Nanobody substitutions against a Pseudomonas aeruginosa DUF4354 protein

An aspartate on a β-strand sits amid the charged and hydrophobic side chains of this site on a DUF4354 family protein from Pseudomonas aeruginosa. Every structure and binding effect described here is computed, not measured.

Target sequence: PPAISRFFTLLPLGISHPLSVFARQGDKGSVSVGDKHFRTQAFKVRLVNAAKSEISLKNSCLVAQSAAGQSFRLDTVDEELTADTLKPGASVEGDAIFASEDDAVYGASLVRLSDRCK

Starting nanobody: QVQLVETGGGLVQAGGSLRLSCAASGRKIRSMLVAWFRQAPGTEREFVALISASRTIDYADSVKGRFVISRDNDKNMAYLQMNSLKSEDTAIYYCGAVVKLGPDGKPFEELIDYWGQGTQVTVSS

The predicted pose of the binder on its target:
Amino acid sequence: PPAISRFFTLLPLGISHPLSVFARQGDKGSVSVGDKHFRTQAFKVRLVNAAKSEISLKNSCLVAQSAAGQSFRLDTVDEELTADTLKPGASVEGDAIFASEDDAVYGASLVRLSDRCK
Amino acid sequence: QVQLVETGGGLVQAGGSLRLSCAASGRKIRSMLVAWFRQAPGTEREFVALISASRTIDYADSVKGRFVISRDNDKNMAYLQMNSLKSEDTAIYYCGAVVKLGPDGKPFEELIDYWGQGTQVTVSS
Repeated sequence: PPAISRFFTLLPLGISHPLSVFARQGDKGSVSVGDKHFRTQAFKVRLVNAAKSEISLKNSCLVAQSAAGQSFRLDTVDEELTADTLKPGASVEGDAIFASEDDAVYGASLVRLSDRCK
Repeated sequence: QVQLVETGGGLVQAGGSLRLSCAASGRKIRSMLVAWFRQAPGTEREFVALISASRTIDYADSVKGRFVISRDNDKNMAYLQMNSLKSEDTAIYYCGAVVKLGPDGKPFEELIDYWGQGTQVTVSS
């Protein structure tokens, strides 16, 4: 079944960001990079701004995560998921694909939004 | 629609440094995984470095510790800082961009959706 998650990012000004992240698992795959072999896990992702104000996504990124807490950041995302802002009530959707050098990424069951993307 | 243009190649003495730039247009680099490859005459094109959309970085063993990949999403640019250059680094360097990593089991080079034209790096001894 699809993984559904919800994250709030607190701003220094005390405003909660009720951006909802919905994700369901898609295809598994693999890719060879030089001598390395990465496994890939796709997600269909939908971002929904349920707030009454516009939310900035410019400094945010998506991170896949397993139930055990392992995070996966070797990724590509559809351009729709990289919009700079999301207007009140608006949603965007697209694919995000994450990879790991082992099969750990196949255990990823949720996608969250992070502001630690540097 | 998406164009990648490399600049910064040239002739450099062994031990020297060069910085390659990859300018993207037509699509936000922020969404893509960017990679550098190189090809010396008479050889197959080989992987050099990658940086993912969420900034995970990987390098070929032959360049680890000498090359640094980076990106500037605001300028829609990726970079390859090449230090401690050796004659073995002489090649045409290509930047490439991957829109989607999967889902199939193809070699990474076959996933590259857009290639730059390449820029020559020549390291003299």

Numbering is sequential along each chain. Target residues are always marked as such; all others belong to the nanobody. The starting design is the first lead.

Trial 1. Problem: What does R30→Y + S31→Q + L33→F in CDR1 + L50→Y in CDR2 do? Solution: It scores far below the current lead. Y30 gives up arginine's salt bridge to target D84, and Q31 loses the backbone hydrogen bond to target V77. Y50 adds packing on target F38, while F33 stays marginal. No single substitution can be blamed.

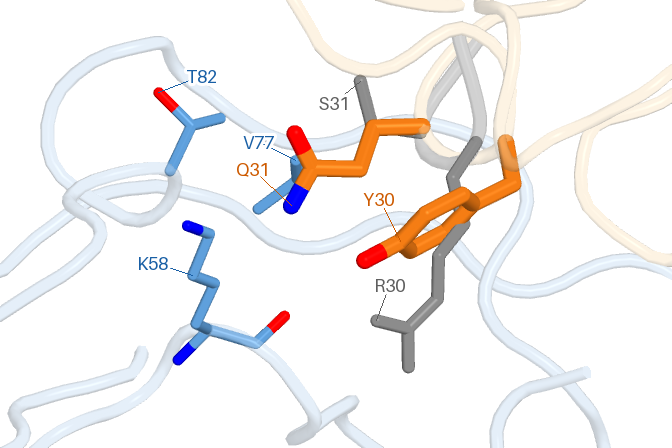
R30→Y and S31→Q near target K58, V77 and T82, with old side chains gray, new ones orange and target residues blue. In every panel, a dashed line is a polar contact in that particular model; some don't hold up in repeat predictions, and the text doesn't count them.

Trial 2. Problem: How does K100→Y in CDR3 fare? Solution: It is predicted to be harmless, without a gain, so the lead stays. Tyrosine still packs on target I97 but loses the salt bridges to target D78 and D95, suggesting that these are dispensable.

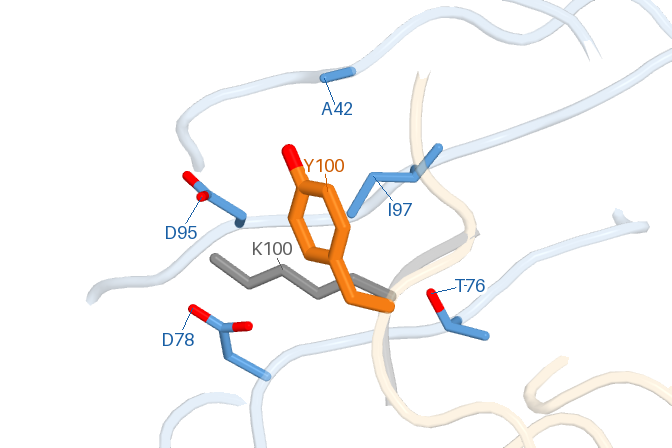
K100→Y with target D78, D95 and I97.

Trial 3. Problem: What follows from S54→R in CDR2? Solution: Predicted affinity decreases. Serine's side-chain hydrogen bond to target D75 disappears, and arginine brings a positive charge close to target R73, which probably repels it.

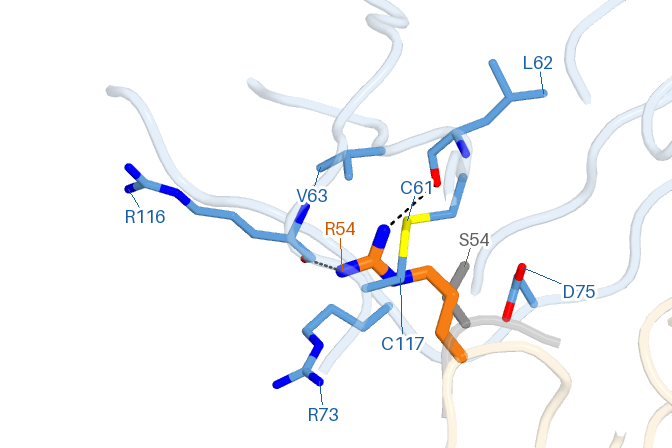
S54→R with target C61, R73 and D75.

Trial 4. Problem: What about R30→S + S54→D + T56→V + K100→Q, spanning all three loops? Solution: The set is predicted to be very harmful. No reliable pose emerges, so the new contacts are unknown. It removes charges that paired with target D78, D84 and D95, and hydroxyls that bonded to target R73 and D75.

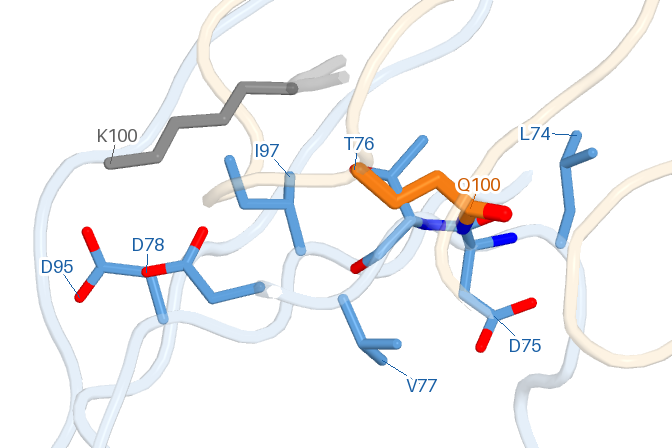
K100→Q overlaid on the earlier pose, near target D78, D95 and I97.

Trial 5. Problem: How does R30→D in CDR1 + S54→I in CDR2 compare? Solution: It comes out far behind in the prediction, with no dependable placement. In the lead's arrangement, D30 would face the like charge of target D84, and I54 could not replace serine's side-chain bond to target D75. Either might matter.

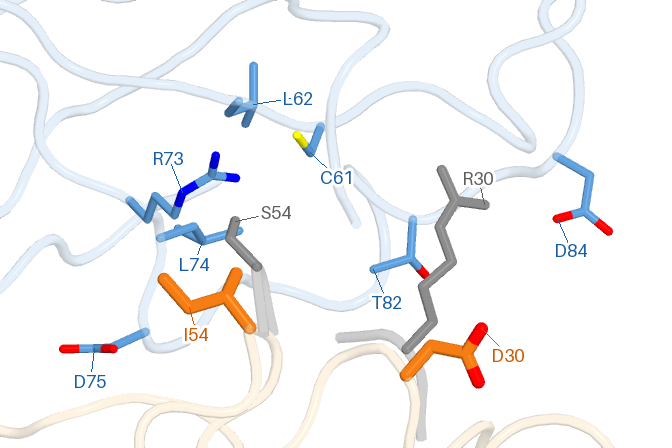
S54→I and R30→D with target R73, D75 and D84.

Trial 6. Problem: What does R27→I + L33→I in CDR1 + L101→Q + K106→F in CDR3 do? Solution: It is predicted to impair binding severely, and the pose is unresolved. R27 had rested on target E79 and L101 on target D75, T76 and I97; the other two hardly made contact. Making position 101 polar is one possible cause.

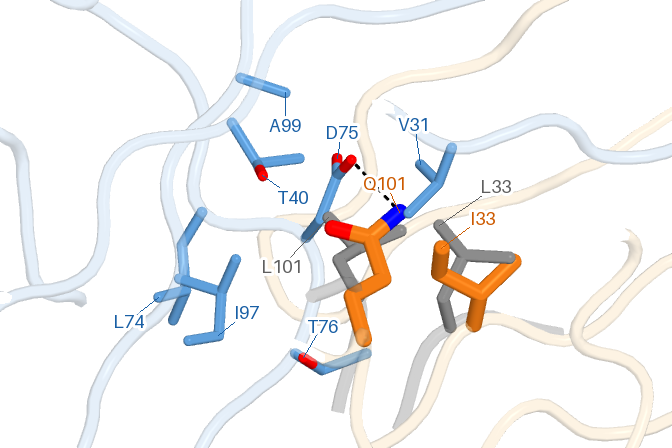
L101→Q and L33→I with target D75, T76 and I97.

Trial 7. Problem: What is the effect of D104→G in CDR3? Solution: Predicted affinity increases greatly, and this becomes the current lead. Both residues only graze target S30, so local contacts do not explain it. Elsewhere, L33 now packs on target D75 and A53 gains a backbone bond with target L74. Glycine's flexibility, or the removed charge, may let the loops settle differently.

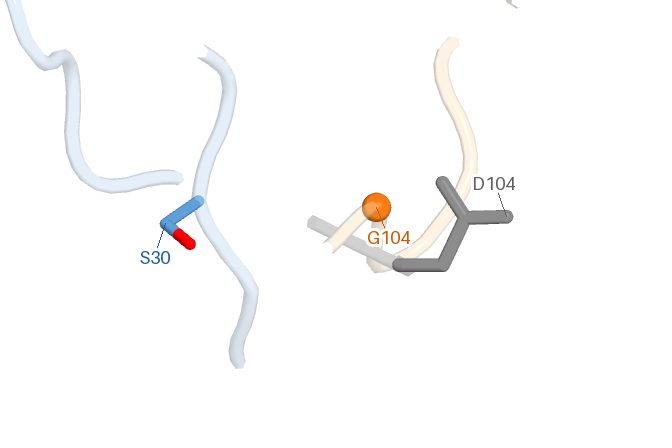
D104→G beside target S30.

Trial 8. Problem: With G104 carried forward, how does L33→R in CDR1 fare? Solution: It scores far below the current lead. Arginine replaces leucine's packing on target D75 with a salt bridge and reaches target F38, but A53 loses its backbone bond with target L74. The long side chain may displace CDR2.

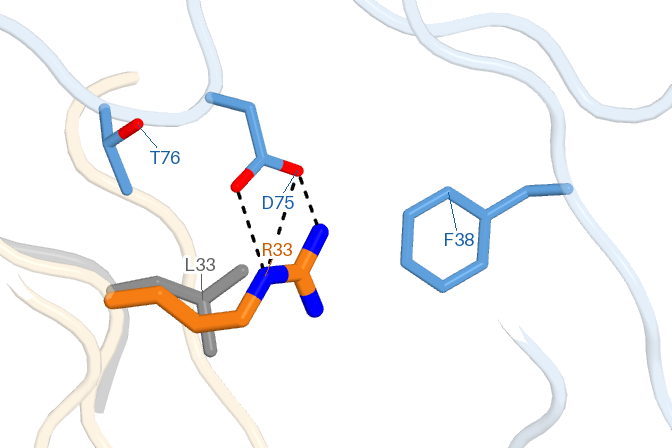
L33→R with target F38, D75 and T76.

Trial 9. Problem: What does T56→V in CDR2 do? Solution: It is predicted to be very harmful. Valine packs on target R73 just as threonine does, which leaves the drop unexplained locally. Nearby, L33 leaves target D75 and the backbone bond between A53 and target L74 disappears. The hydroxyl may help shape the loop.

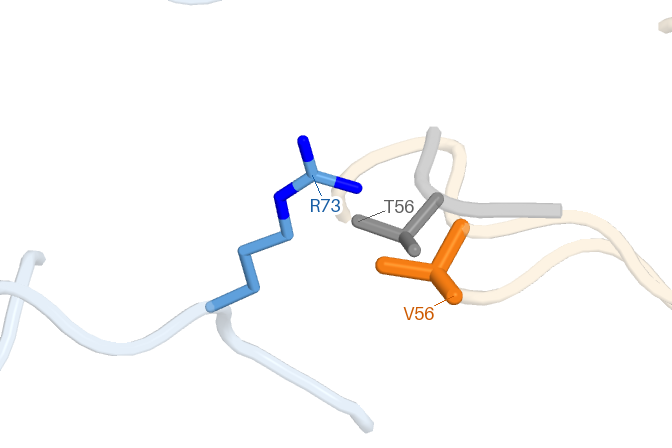
T56→V beside target R73.

Trial 10. Problem: And A53→T, also in CDR2? Solution: Predicted affinity decreases sharply. Threonine adds a side-chain hydrogen bond to target D75 but loses alanine's packing and backbone bond with target L74, while S31 leaves target V77. The hydroxyl may draw the loop out of alignment with the strand.

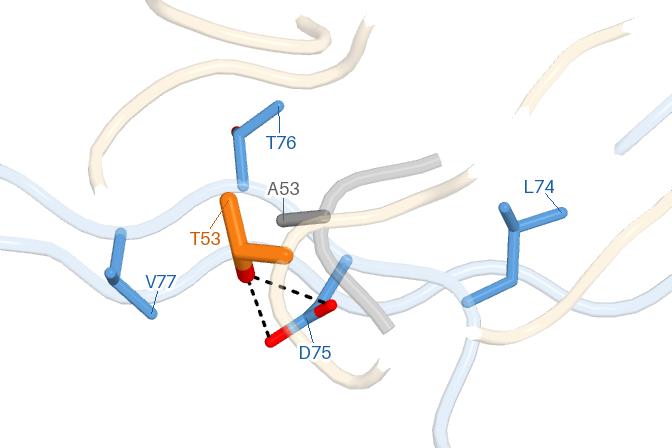
A53→T with target L74, D75, T76 and V77.

Trial 11. Problem: How does R27→K in CDR1 + S54→A in CDR2 compare? Solution: The pair comes out behind in the prediction. Lysine fails to keep arginine's contact with target E79. Alanine retains packing and backbone pairing with target L74 but lacks the hydroxyl that bonded to its backbone. Either loss could count.

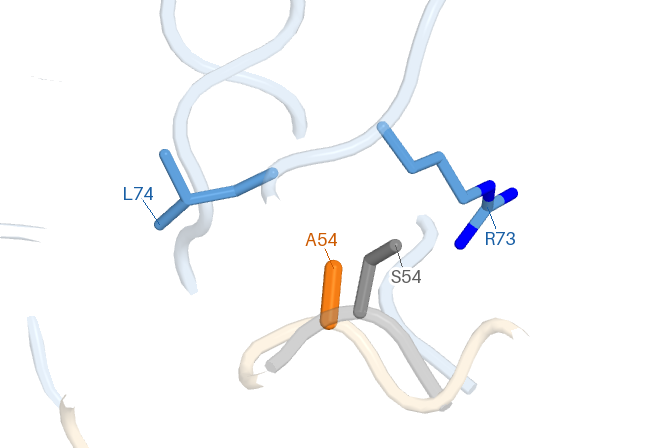
S54→A with target R73 and L74.

Trial 12. Problem: What follows from S31→R + S54→T + R55→N + L101→V, across all three loops? Solution: The set is predicted to impair binding greatly and yields no trustworthy pose. The original residues contacted target V77, L74, K118 and I97, respectively. Crowding at 31 or 54 is plausible but unproven.

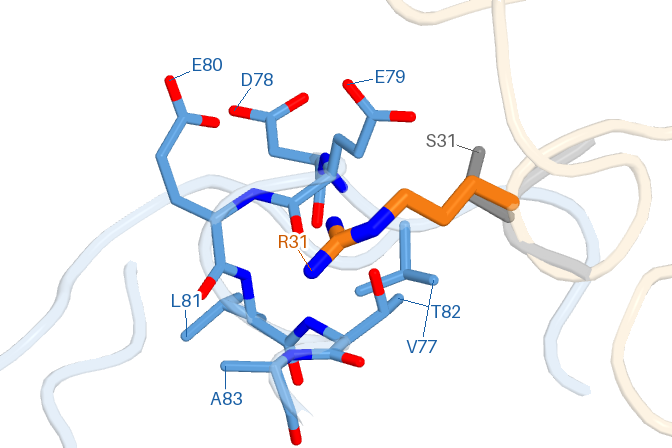
S31→R overlaid on the earlier pose, near target V77, E79 and T82.

Trial 13. Problem: What does S31→G in CDR1 + A53→V in CDR2 do? Solution: It is predicted to be helpful and becomes the current lead. Glycine gives up packing on target V77 but keeps the backbone bond. Valine preserves backbone pairing with target L74 and D75 and extends its packing to target D75 and T76. Shaped like threonine but nonpolar, it may fill this space without a competing hydrogen bond, though its contribution is not isolated.

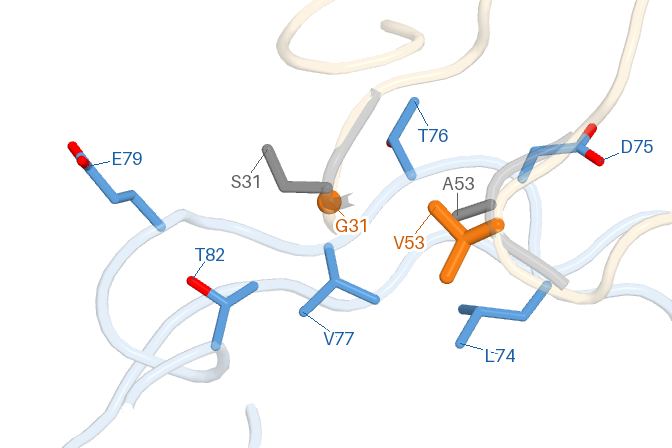
A53→V and S31→G with target L74, D75, T76 and V77.

Trial 14. Problem: With G31 and V53 retained, how does D58→F in CDR2 fare? Solution: It is predicted to be harmful. Phenylalanine packs on target V33, K36 and F38 but forfeits salt bridges to target K36 and R73. An acid appears to suit this basic spot better than a ring.

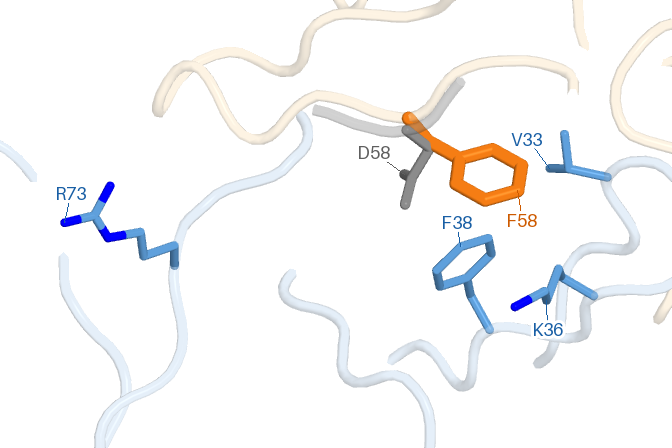
D58→F with target V33, K36, F38 and R73.

Trial 15. Problem: What about G31→S in CDR1 + F108→L in CDR3? Solution: Predicted affinity is essentially unchanged, and the lead stays. Serine regains packing on target V77. Leucine, like phenylalanine, covers target V31 and V33 and bonds to the backbone of target S32. This hints that V53 matters more than G31.

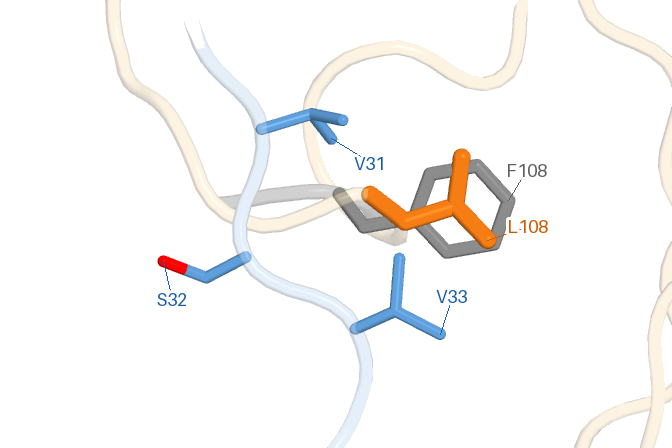
F108→L with target V31, S32 and V33.

Trial 16. Problem: How does V53→L in CDR2 + P103→S in CDR3 compare? Solution: It scores far below the current lead. Leucine abandons target L74, D75 and T76 for target C61, perhaps because it is too long. Serine loses proline's packing on target D27 and backbone bond with target S30. Both may contribute.

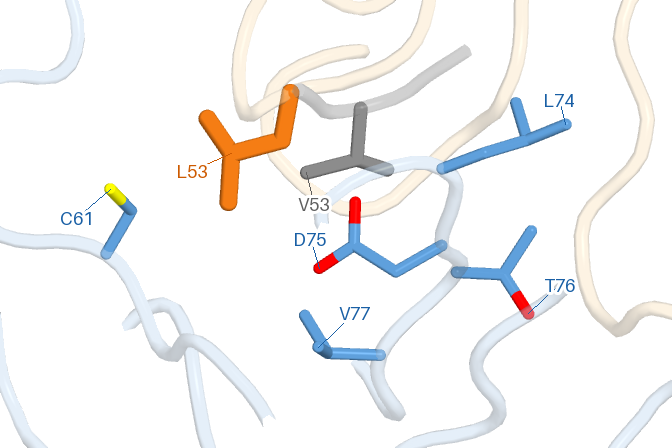
V53→L with target C61, L74, D75 and T76.

Trial 17. Problem: What does R30→K in CDR1 + S52→T in CDR2 + P107→T + L111→Y in CDR3 do? Solution: The set is predicted to improve binding and becomes the current lead. K30 keeps the salt bridge to target D84 and adds a bond to the backbone of target T82. T52 preserves serine's contacts with target L74 and D75, Y111 still packs on target V31, and T107 remains peripheral. The credit cannot be divided.

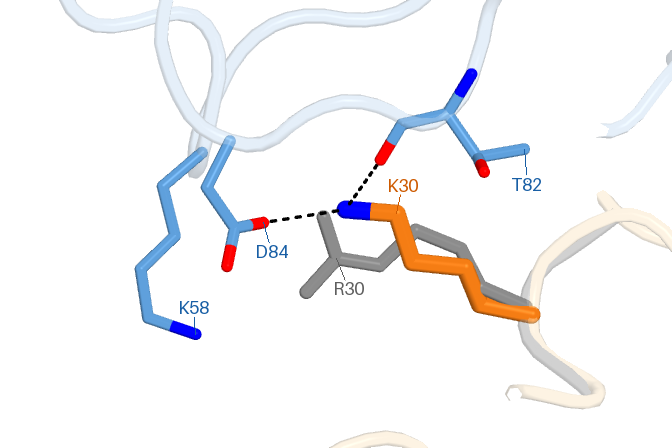
R30→K with target K58, T82 and D84.

Trial 18. Problem: On this lead, what does F108→L in CDR3 do alone? Solution: It is predicted to be harmless but no better, and is not kept. Leucine maintains packing on target V31 and V33 and restores a backbone bond with target S32. The patch apparently accepts either hydrophobic side chain.

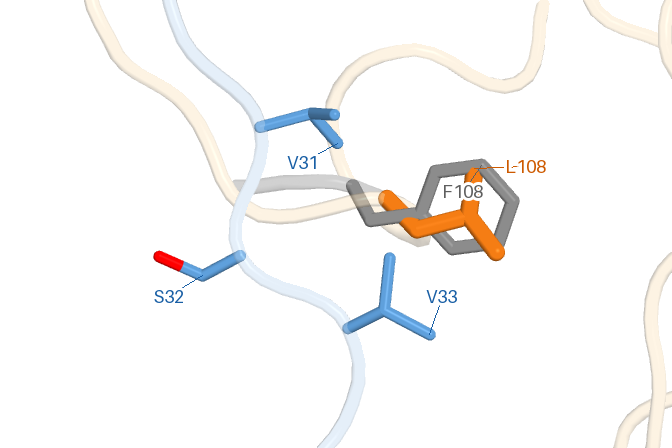
F108→L with target V31, S32 and V33.

The best design overall is that of trial 17, carrying R30→K + S31→G + S52→T + A53→V + D104→G + P107→T + L111→Y. It comes out far ahead of the start in the prediction, with a confidently modelled interface.

Final nanobody: QVQLVETGGGLVQAGGSLRLSCAASGRKIKGMLVAWFRQAPGTEREFVALITVSRTIDYADSVKGRFVISRDNDKNMAYLQMNSLKSEDTAIYYCGAVVKLGPGGKTFEEYIDYWGQGTQVTVSS

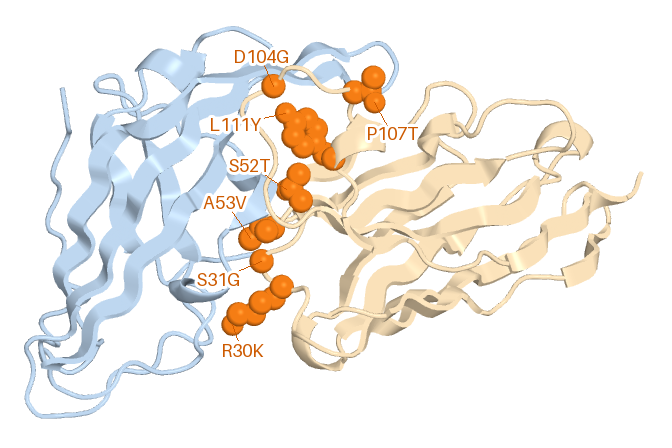
The final complex, with the target pale blue, the nanobody pale orange and side chains that differ from the start as orange spheres.

The predictions favor close backbone pairing with the target strand from L74 to V77. That calls for serine or threonine at nanobody position 52, a compact nonpolar residue such as valine at 53, serine at 54 and a small residue at 31, supported by L33 and T56. They also favor a positive charge at 30 for target D84, an acid at 58 for target K36 and R73, and hydrophobic side chains at 108 and 111 over the patch of target V31 and V33. Glycine in place of aspartate at 104 gives the one large predicted gain, whereas the charge at 100 appears optional.

The predictions disfavor arginine at 33 or 54, threonine at 53, valine at 56 and phenylalanine at 58. Above all, they warn against gaining a side-chain contact at the expense of backbone pairing with the target strand.